The target was the KH-like domain of the GTPase Der from Rhodopseudomonas palustris.

Target sequence: TRVSTAALNRWFEQAVAQNPPPAVAGRRLKLNYVTQTKARPPSFVVFCSRADAVPESYLRYLVNSLRGVFKLPGTPVRITLREKA

Starting minibinder sequence: SDFDAAAILELLMNLAENGGARSVDSILAEYPESRFSPSGRRAYRIVRDLFAGNPAALEKLANMSKDEVYDLHDEILRQAQ

Predicted starting complex, target first:
Amino acid sequence: TRVSTAALNRWFEQAVAQNPPPAVAGRRLKLNYVTQTKARPPSFVVFCSRADAVPESYLRYLVNSLRGVFKLPGTPVRITLREKA
Amino acid sequence: SDFDAAAILELLMNLAENGGARSVDSILAEYPESRFSPSGRRAYRIVRDLFAGNPAALEKLANMSKDEVYDLHDEILRQAQ
């Protein structure tokens, strides 16, 4: 399954706005944008300011939200982080 | 091809953010064509042809909303298929 960059980012912006990631060491994390890197299994990269600062529970939230919005129940979904250069 | 989509989006965002301050050729060099699949190389060349030596196109890109850049990314990938 492939999801367009535009649809992913509309979802992503709403998901982050509804449940913003926690601040780490007094600094806010910036989650910039998302794209799909593989169709099988569906794999996604989130670009961010500090990959090591994103809690695993937050990644789990994003996976669950993505799976629900794009109708991927029971599908292994991978989200990885990449720091924006 | 899946690496390609992420790399092409990153390239477009980099050009949009830095194309006025850095040369397009230096930004393109950060994304070596050899790392792409054949379809990714086609997408890369589309990006290069749109923006290299084209300051008007870069100015337009710098003024695009994120949604417009996402749509451009989708169109470039579609053309490269």

All structures and binding effects described here were computed, not measured, and may be mistaken.

## Variant 1: E10→D

Binder residue E10, in helix 1, lay against the target's F47 and formed a salt bridge with its R82. Shortened to aspartate, it gave a variant that was predicted to bind better and became the parent sequence. D10 gave up the salt bridge but kept F47, hydrogen-bonded to target Y33 and touched target K84, while binder F3 settled against R82. The shorter acid may have fitted this part of the target's sheet more comfortably.

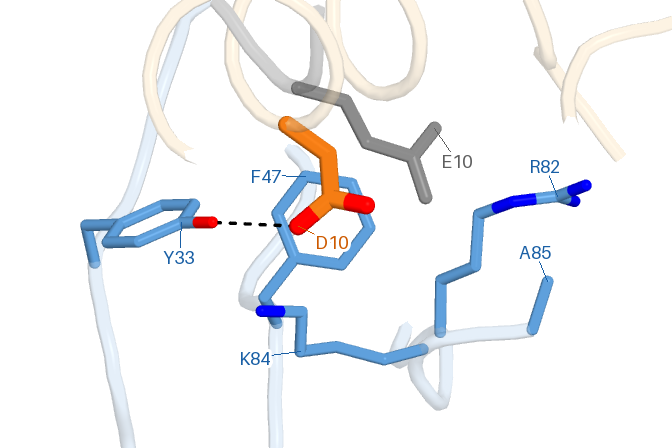
E10→D with target Y33, F47, R82 and K84; the old side chain is gray, the new one orange and the target's residues blue. In every panel, a dashed line is a polar contact in that particular model; the description keeps to bonds found in a majority of the models.

## Variant 2: A56→E

A56, in the binder's helix 4, had no lasting contact with the target. Glutamate there left predicted binding about the same, and the parent sequence was retained. E56 found no partner either, so its charge was probably too remote to matter.

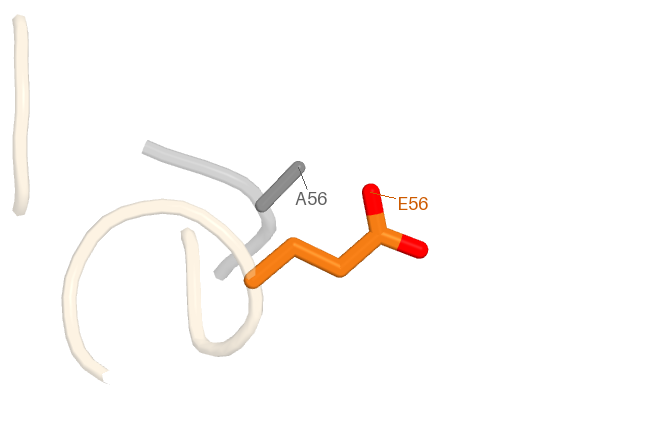
A56→E, with no target residue near enough to be drawn.

## Variant 3: F3→P

Proline replaced F3, which rested on target R82 from the binder's N-terminal loop. This variant was predicted to bind worse. P3 only grazed R82, and the nearby binder residues D2 and A5 lost their contacts with target T37. Proline restricts the backbone and may have bent the loop unfavorably, a cost that a new salt bridge from binder D67 to target R10 did not offset.

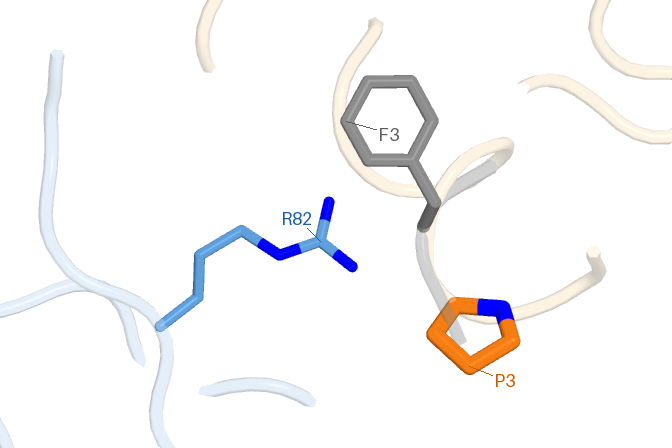
F3→P beside target R82.

## Variant 4: S1→W

The binder's first residue, S1, made no steady contact with the target. With tryptophan in its place, the design was predicted to bind worse. W1 merely brushed target T37 and K38, which suggested that the large ring had found nowhere to bury itself.

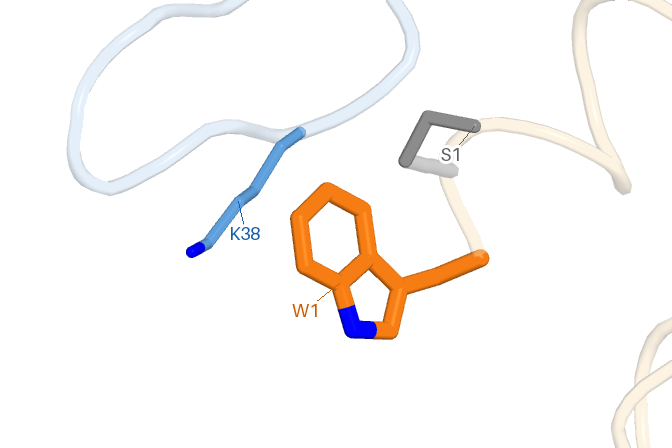
S1→W near target K38, with the old binder laid onto the new pose.

## Variant 5: Y70→I

Y70, in binder helix 5, packed against T5, A6 and N9 in a target helix and Y33 in a target strand. The isoleucine variant was predicted to bind far worse. No reliable pose emerged, so its contacts could not be read. A short, branched side chain plausibly could not span the space that the ring had filled.

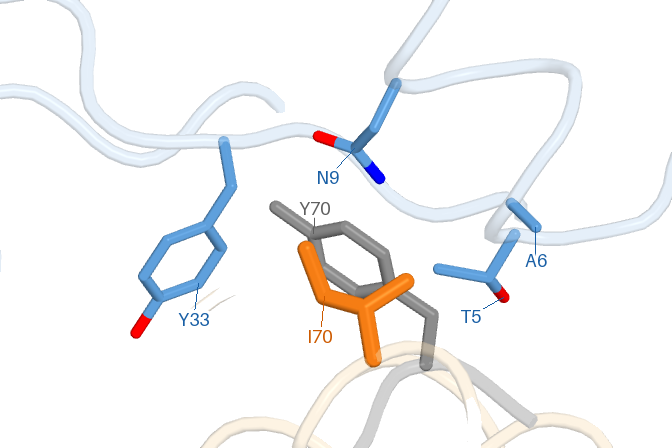
Y70→I with target T5, A6, N9 and Y33.

## Variant 6: A7→D

In binder helix 1, A7 made only glancing contact with target F47. Aspartate here was predicted to bind far better, and the change joined E10→D in the parent sequence. D7 lay against target R82 and formed a salt bridge with it. This charge pairing probably explained the gain, which came even though binder D2 let go of target T37.

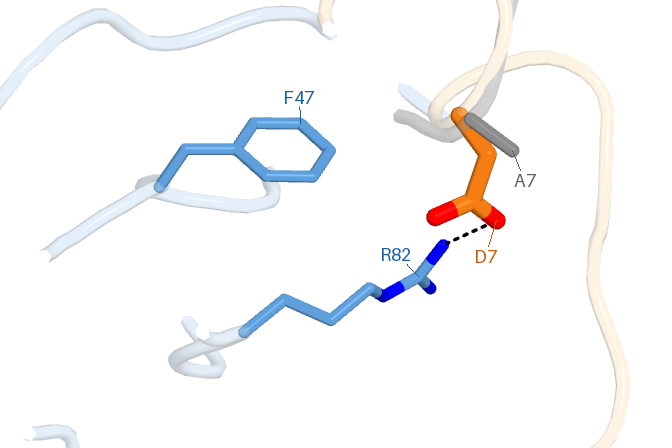
A7→D with target F47 and R82.

## Variant 7: Y31→E

Y31, in a binder loop, leaned on the target's last residue, A85. Exchanging it for glutamate made predicted binding worse. E31 scarcely reached A85, and binder A6 lost its packing against target F47. The ring may have helped to seat helix 1 as well as touching the target itself.

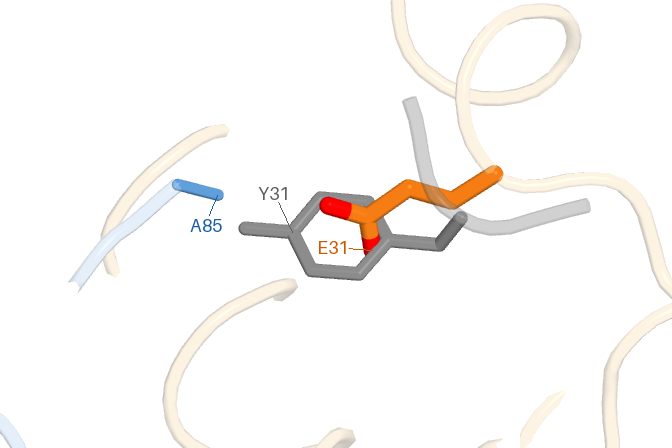
Y31→E beside target A85.

## Variant 8: R78→E

This change reversed the charge of R78, which sat late in binder helix 5 without a regular target partner. Predicted binding was essentially unchanged, and the change was not kept. E78 also stayed out of the interface, consistent with the target being indifferent to charge there.

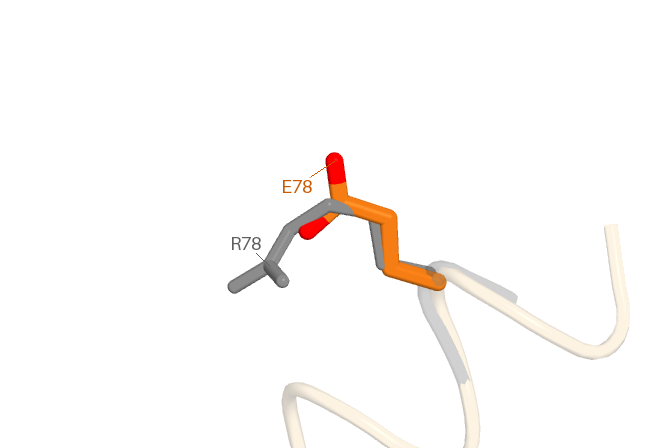
R78→E, with no target residue within drawing distance.

## Variant 9: M13→Y

From binder helix 1, M13 packed against target Y33. A tyrosine in its place was predicted to bind far worse. Y13 still touched Y33, but binder Y70 no longer did, and a new salt bridge from binder K66 to target E13 did not compensate. The rigid ring probably crowded a spot that flexible methionine had shared with Y70.

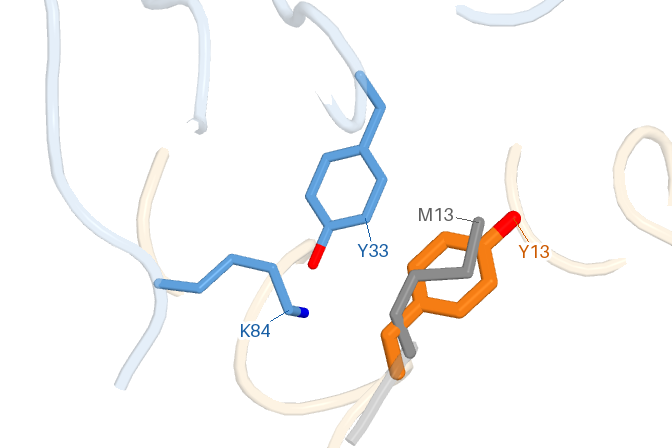
M13→Y with target Y33 and K84.

## Variant 10: Y70→T

Threonine replaced binder Y70, whose ring had touched target T5, A6, N9 and Y33. The result was predicted to bind far worse. T70 kept the contacts with the target helix but fell short of Y33, while binder K66 engaged target E13, N32 and Y33. As with isoleucine, the likely problem was a side chain too small to link helix and strand.

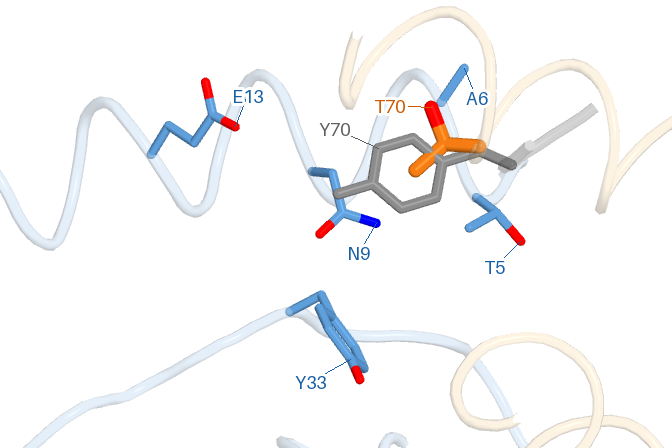
Y70→T with target T5, A6, N9, E13 and Y33.

## Variant 11: F3→D/K66→H

In the parent sequence, loop residue F3 by now had no steady target contact, and K66 in helix 5 only skimmed target E13. The double variant was predicted to bind better, and both changes were carried forward. H66 packed against target Y33, D3 lightly touched target T37 and R82, and binder D10 formed a salt bridge with R82. Extra cover for Y33 and more negative charge near R82 were both plausible causes, but neither change was tested alone.

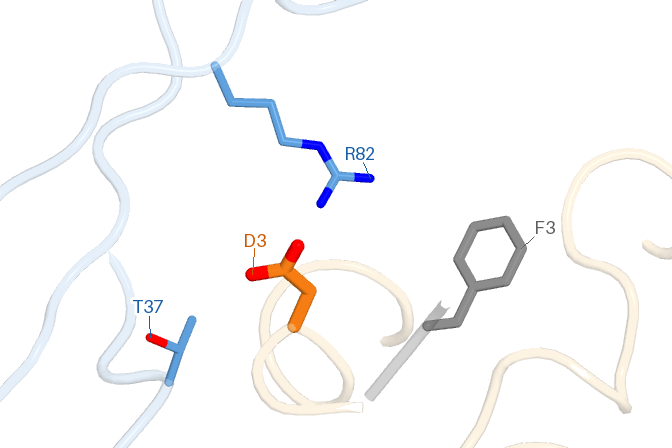
F3→D near target T37 and R82, with the old binder laid onto the new pose.

## Variant 12: A6→I

The binder's A6, in helix 1, sat against target V45 and F47. Enlarging it to isoleucine gave a design predicted to bind far worse. I6 additionally reached target Y33, V34 and T35, but binder D10 and E17 lost their salt bridges to target R82 and K84, respectively, and binder H66 left Y33. D10 turned to K84 and Y33 instead. The added bulk seemed to have shifted a closely fitted helix.

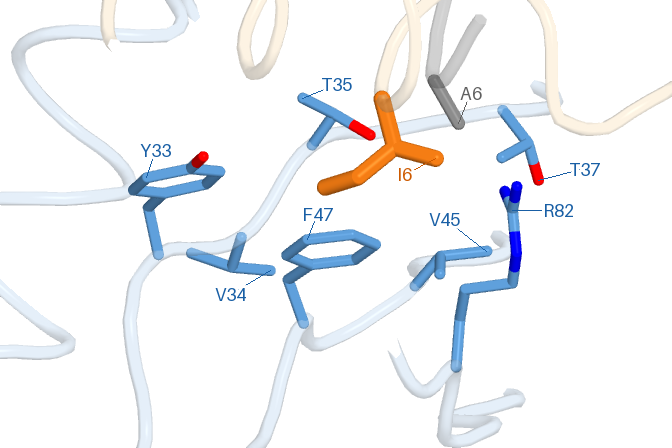
Binder A6→I among target Y33, V34, T35, V45 and F47.

## Variant 13: D7→M/H73→Y

Binder D7 formed a salt bridge with target R82, and H73, in binder helix 5, hydrogen-bonded to target T5. With both replaced, the variant was predicted to bind far worse. M7 hardly touched R82, and binder D10 also lost its bridge to that arginine, although binder D3 gained one. Y73 packed against target T5 and T35, with its hydrogen bond now going to T35. Removing the acid was a likely cause, given variant 6, but the tyrosine's share could not be separated.

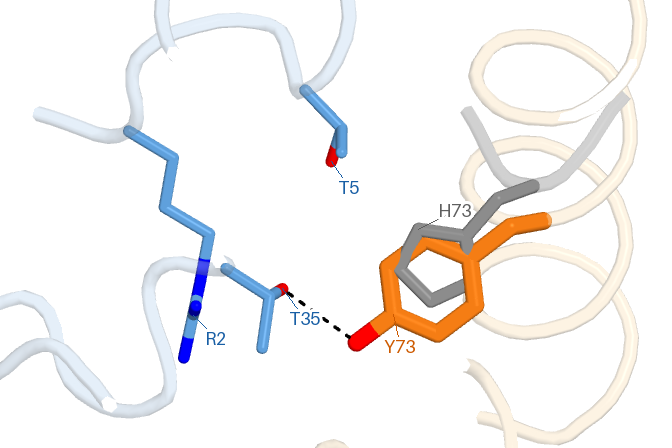
H73→Y with target R2, T5 and T35.

## Variant 14: L50→I

L50 belonged to binder helix 3 and had no persistent contact with the target. Its isomer, isoleucine, was predicted to bind worse. I50 made no steady contact either, yet binder H73 moved its hydrogen bond from target T5 to T35, and binder D74 lost target S4. The effect was presumably indirect, perhaps through the binder's internal packing.

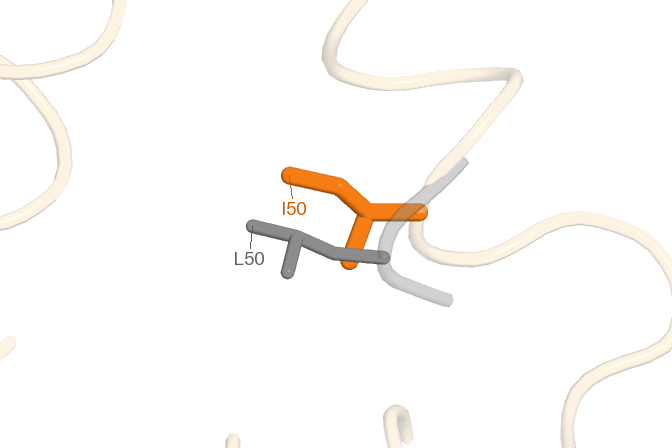
L50→I, with no target residue close enough to appear.

## Variant 15: A5→L

A5, early in binder helix 1, lay just within reach of target R2, T35 and Q36. Leucine at this position was predicted to bind worse. L5 packed against target R2 and T37, but binder D10 lost its salt bridge to target R82 and binder H73 its packing on target T5. Making room for the leucine may have disturbed more valuable contacts.

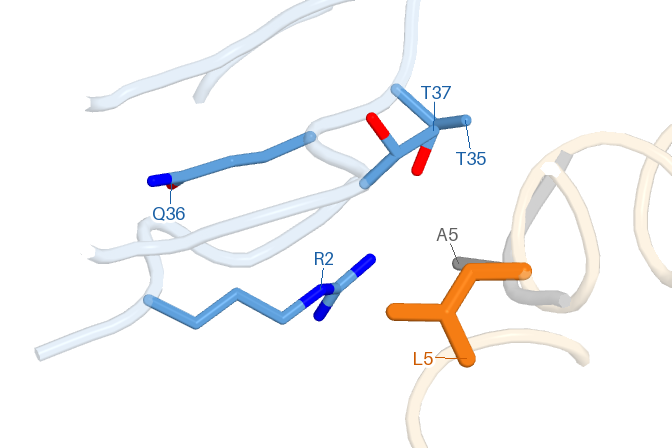
A5→L with target R2, T35, Q36 and T37.

## Variant 16: Y70→R

Arginine took the place of binder Y70 against target T5, A6, N9 and Y33. Predicted binding was far worse than for the parent sequence. R70 held the helix contacts and added a salt bridge to target E13, but neither it nor binder H66 packed on Y33. Together with isoleucine and threonine, this suggested a need for the broad aromatic ring, which length and charge could not replace.

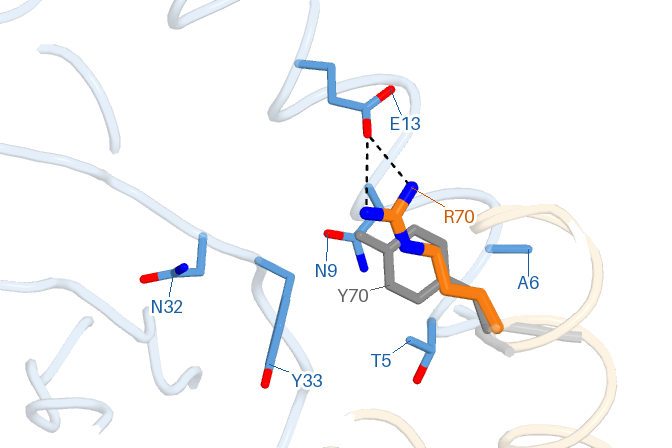
Y70→R with target T5, A6, N9, E13 and Y33.

## Variant 17: D3→K

Binder D3, on the fringe of target T37 and R82, was switched from acid to base. The lysine variant was predicted to bind worse. K3 hydrogen-bonded to target T80, while binder D74 lost its contact with target S4 and its hydrogen bond to the backbone of target A6. A positive charge may have been poorly suited to the neighborhood of R82.

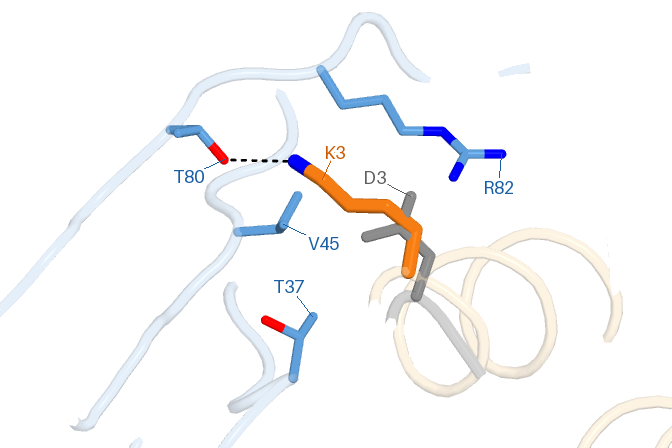
D3→K with target T37, V45, T80 and R82.

## Variant 18: D2→A/P32→D

Both changes fell in binder loops, where D2 rested on target K38 and P32 had no stable target partner. Together they were predicted to bind far worse. A2 only brushed target T37 and K38, and D32 remained unengaged. Binder D10 lost its bridge to target R82, and binder H66 came off target Y33. Either a loosened N-terminus or the loss of proline's stiffness could have been responsible.

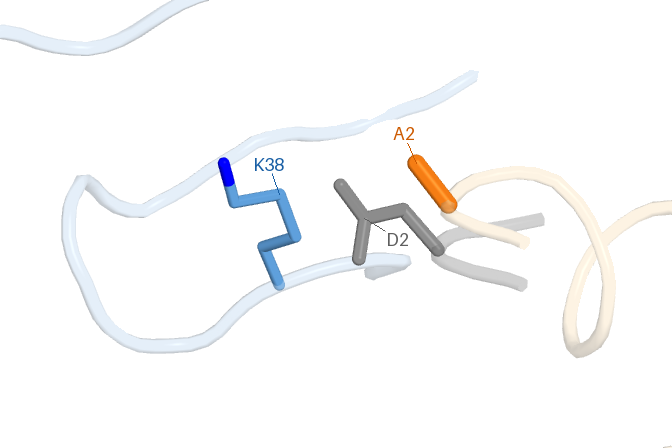
D2→A beside target K38.

## Variant 19: A21→E

A21, in binder helix 1, did not steadily touch the target. With glutamate there, the design was predicted to bind worse. E21 gained no partner, while binder H73 traded its hydrogen bond to target T5 for one to target R2, and binder D74 lost target S4. These distant shifts offered no clear explanation.

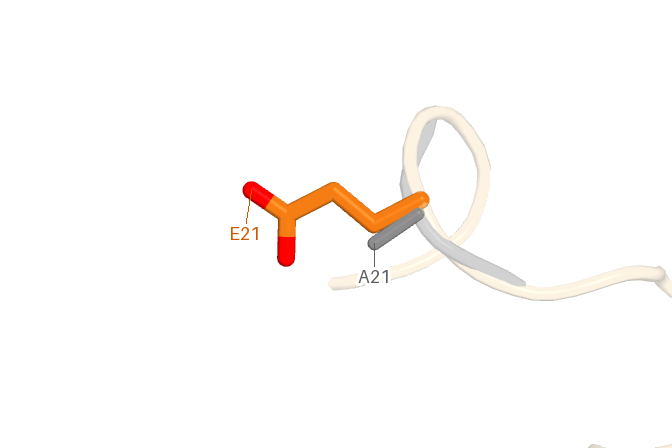
A21→E, with no target residue lying close enough to show.

## The resulting design

The best design overall was variant 11, which carried F3→D/A7→D/E10→D/K66→H. It was predicted to bind far better than the start, and its interface was modelled with confidence.

Final sequence: SDDDAADILDLLMNLAENGGARSVDSILAEYPESRFSPSGRRAYRIVRDLFAGNPAALEKLANMSHDEVYDLHDEILRQAQ

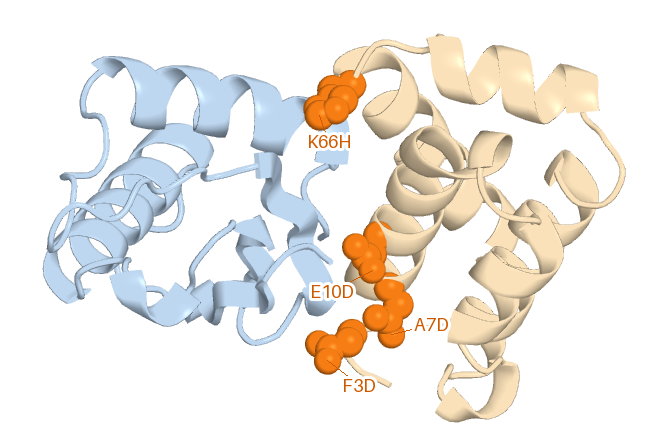
The whole final complex, with the target pale blue, the binder pale orange and the side chains that differ from the start as orange spheres.

The predictions favored a binder that met this target with helices 1 and 5. Along helix 1, they favored acids facing the target's basic residues, with aspartates at 7 and 10 for R82 and glutamate at 17 near K84. Beside these, a small alanine at binder position 6 fitted against target V45 and F47, while binder L9 and the flexible M13 covered target Y33.

On helix 5, they favored tyrosine at 70 to link the target's helix with Y33. Binder H66 added packing on Y33, H73 hydrogen-bonded to target T5, and D74 paired with target R2 and the backbone of target T5 and A6, though none of these binder positions was varied alone.

The changes to avoid, as far as the predictions went, were added bulk at binder positions 1, 5, 6 and 13, proline or lysine at 3, and loss of the ring at 31 or 70. Positions outside the interface were at best neutral, and a new local contact tended not to pay when established ones around target Y33 and R82 were lost.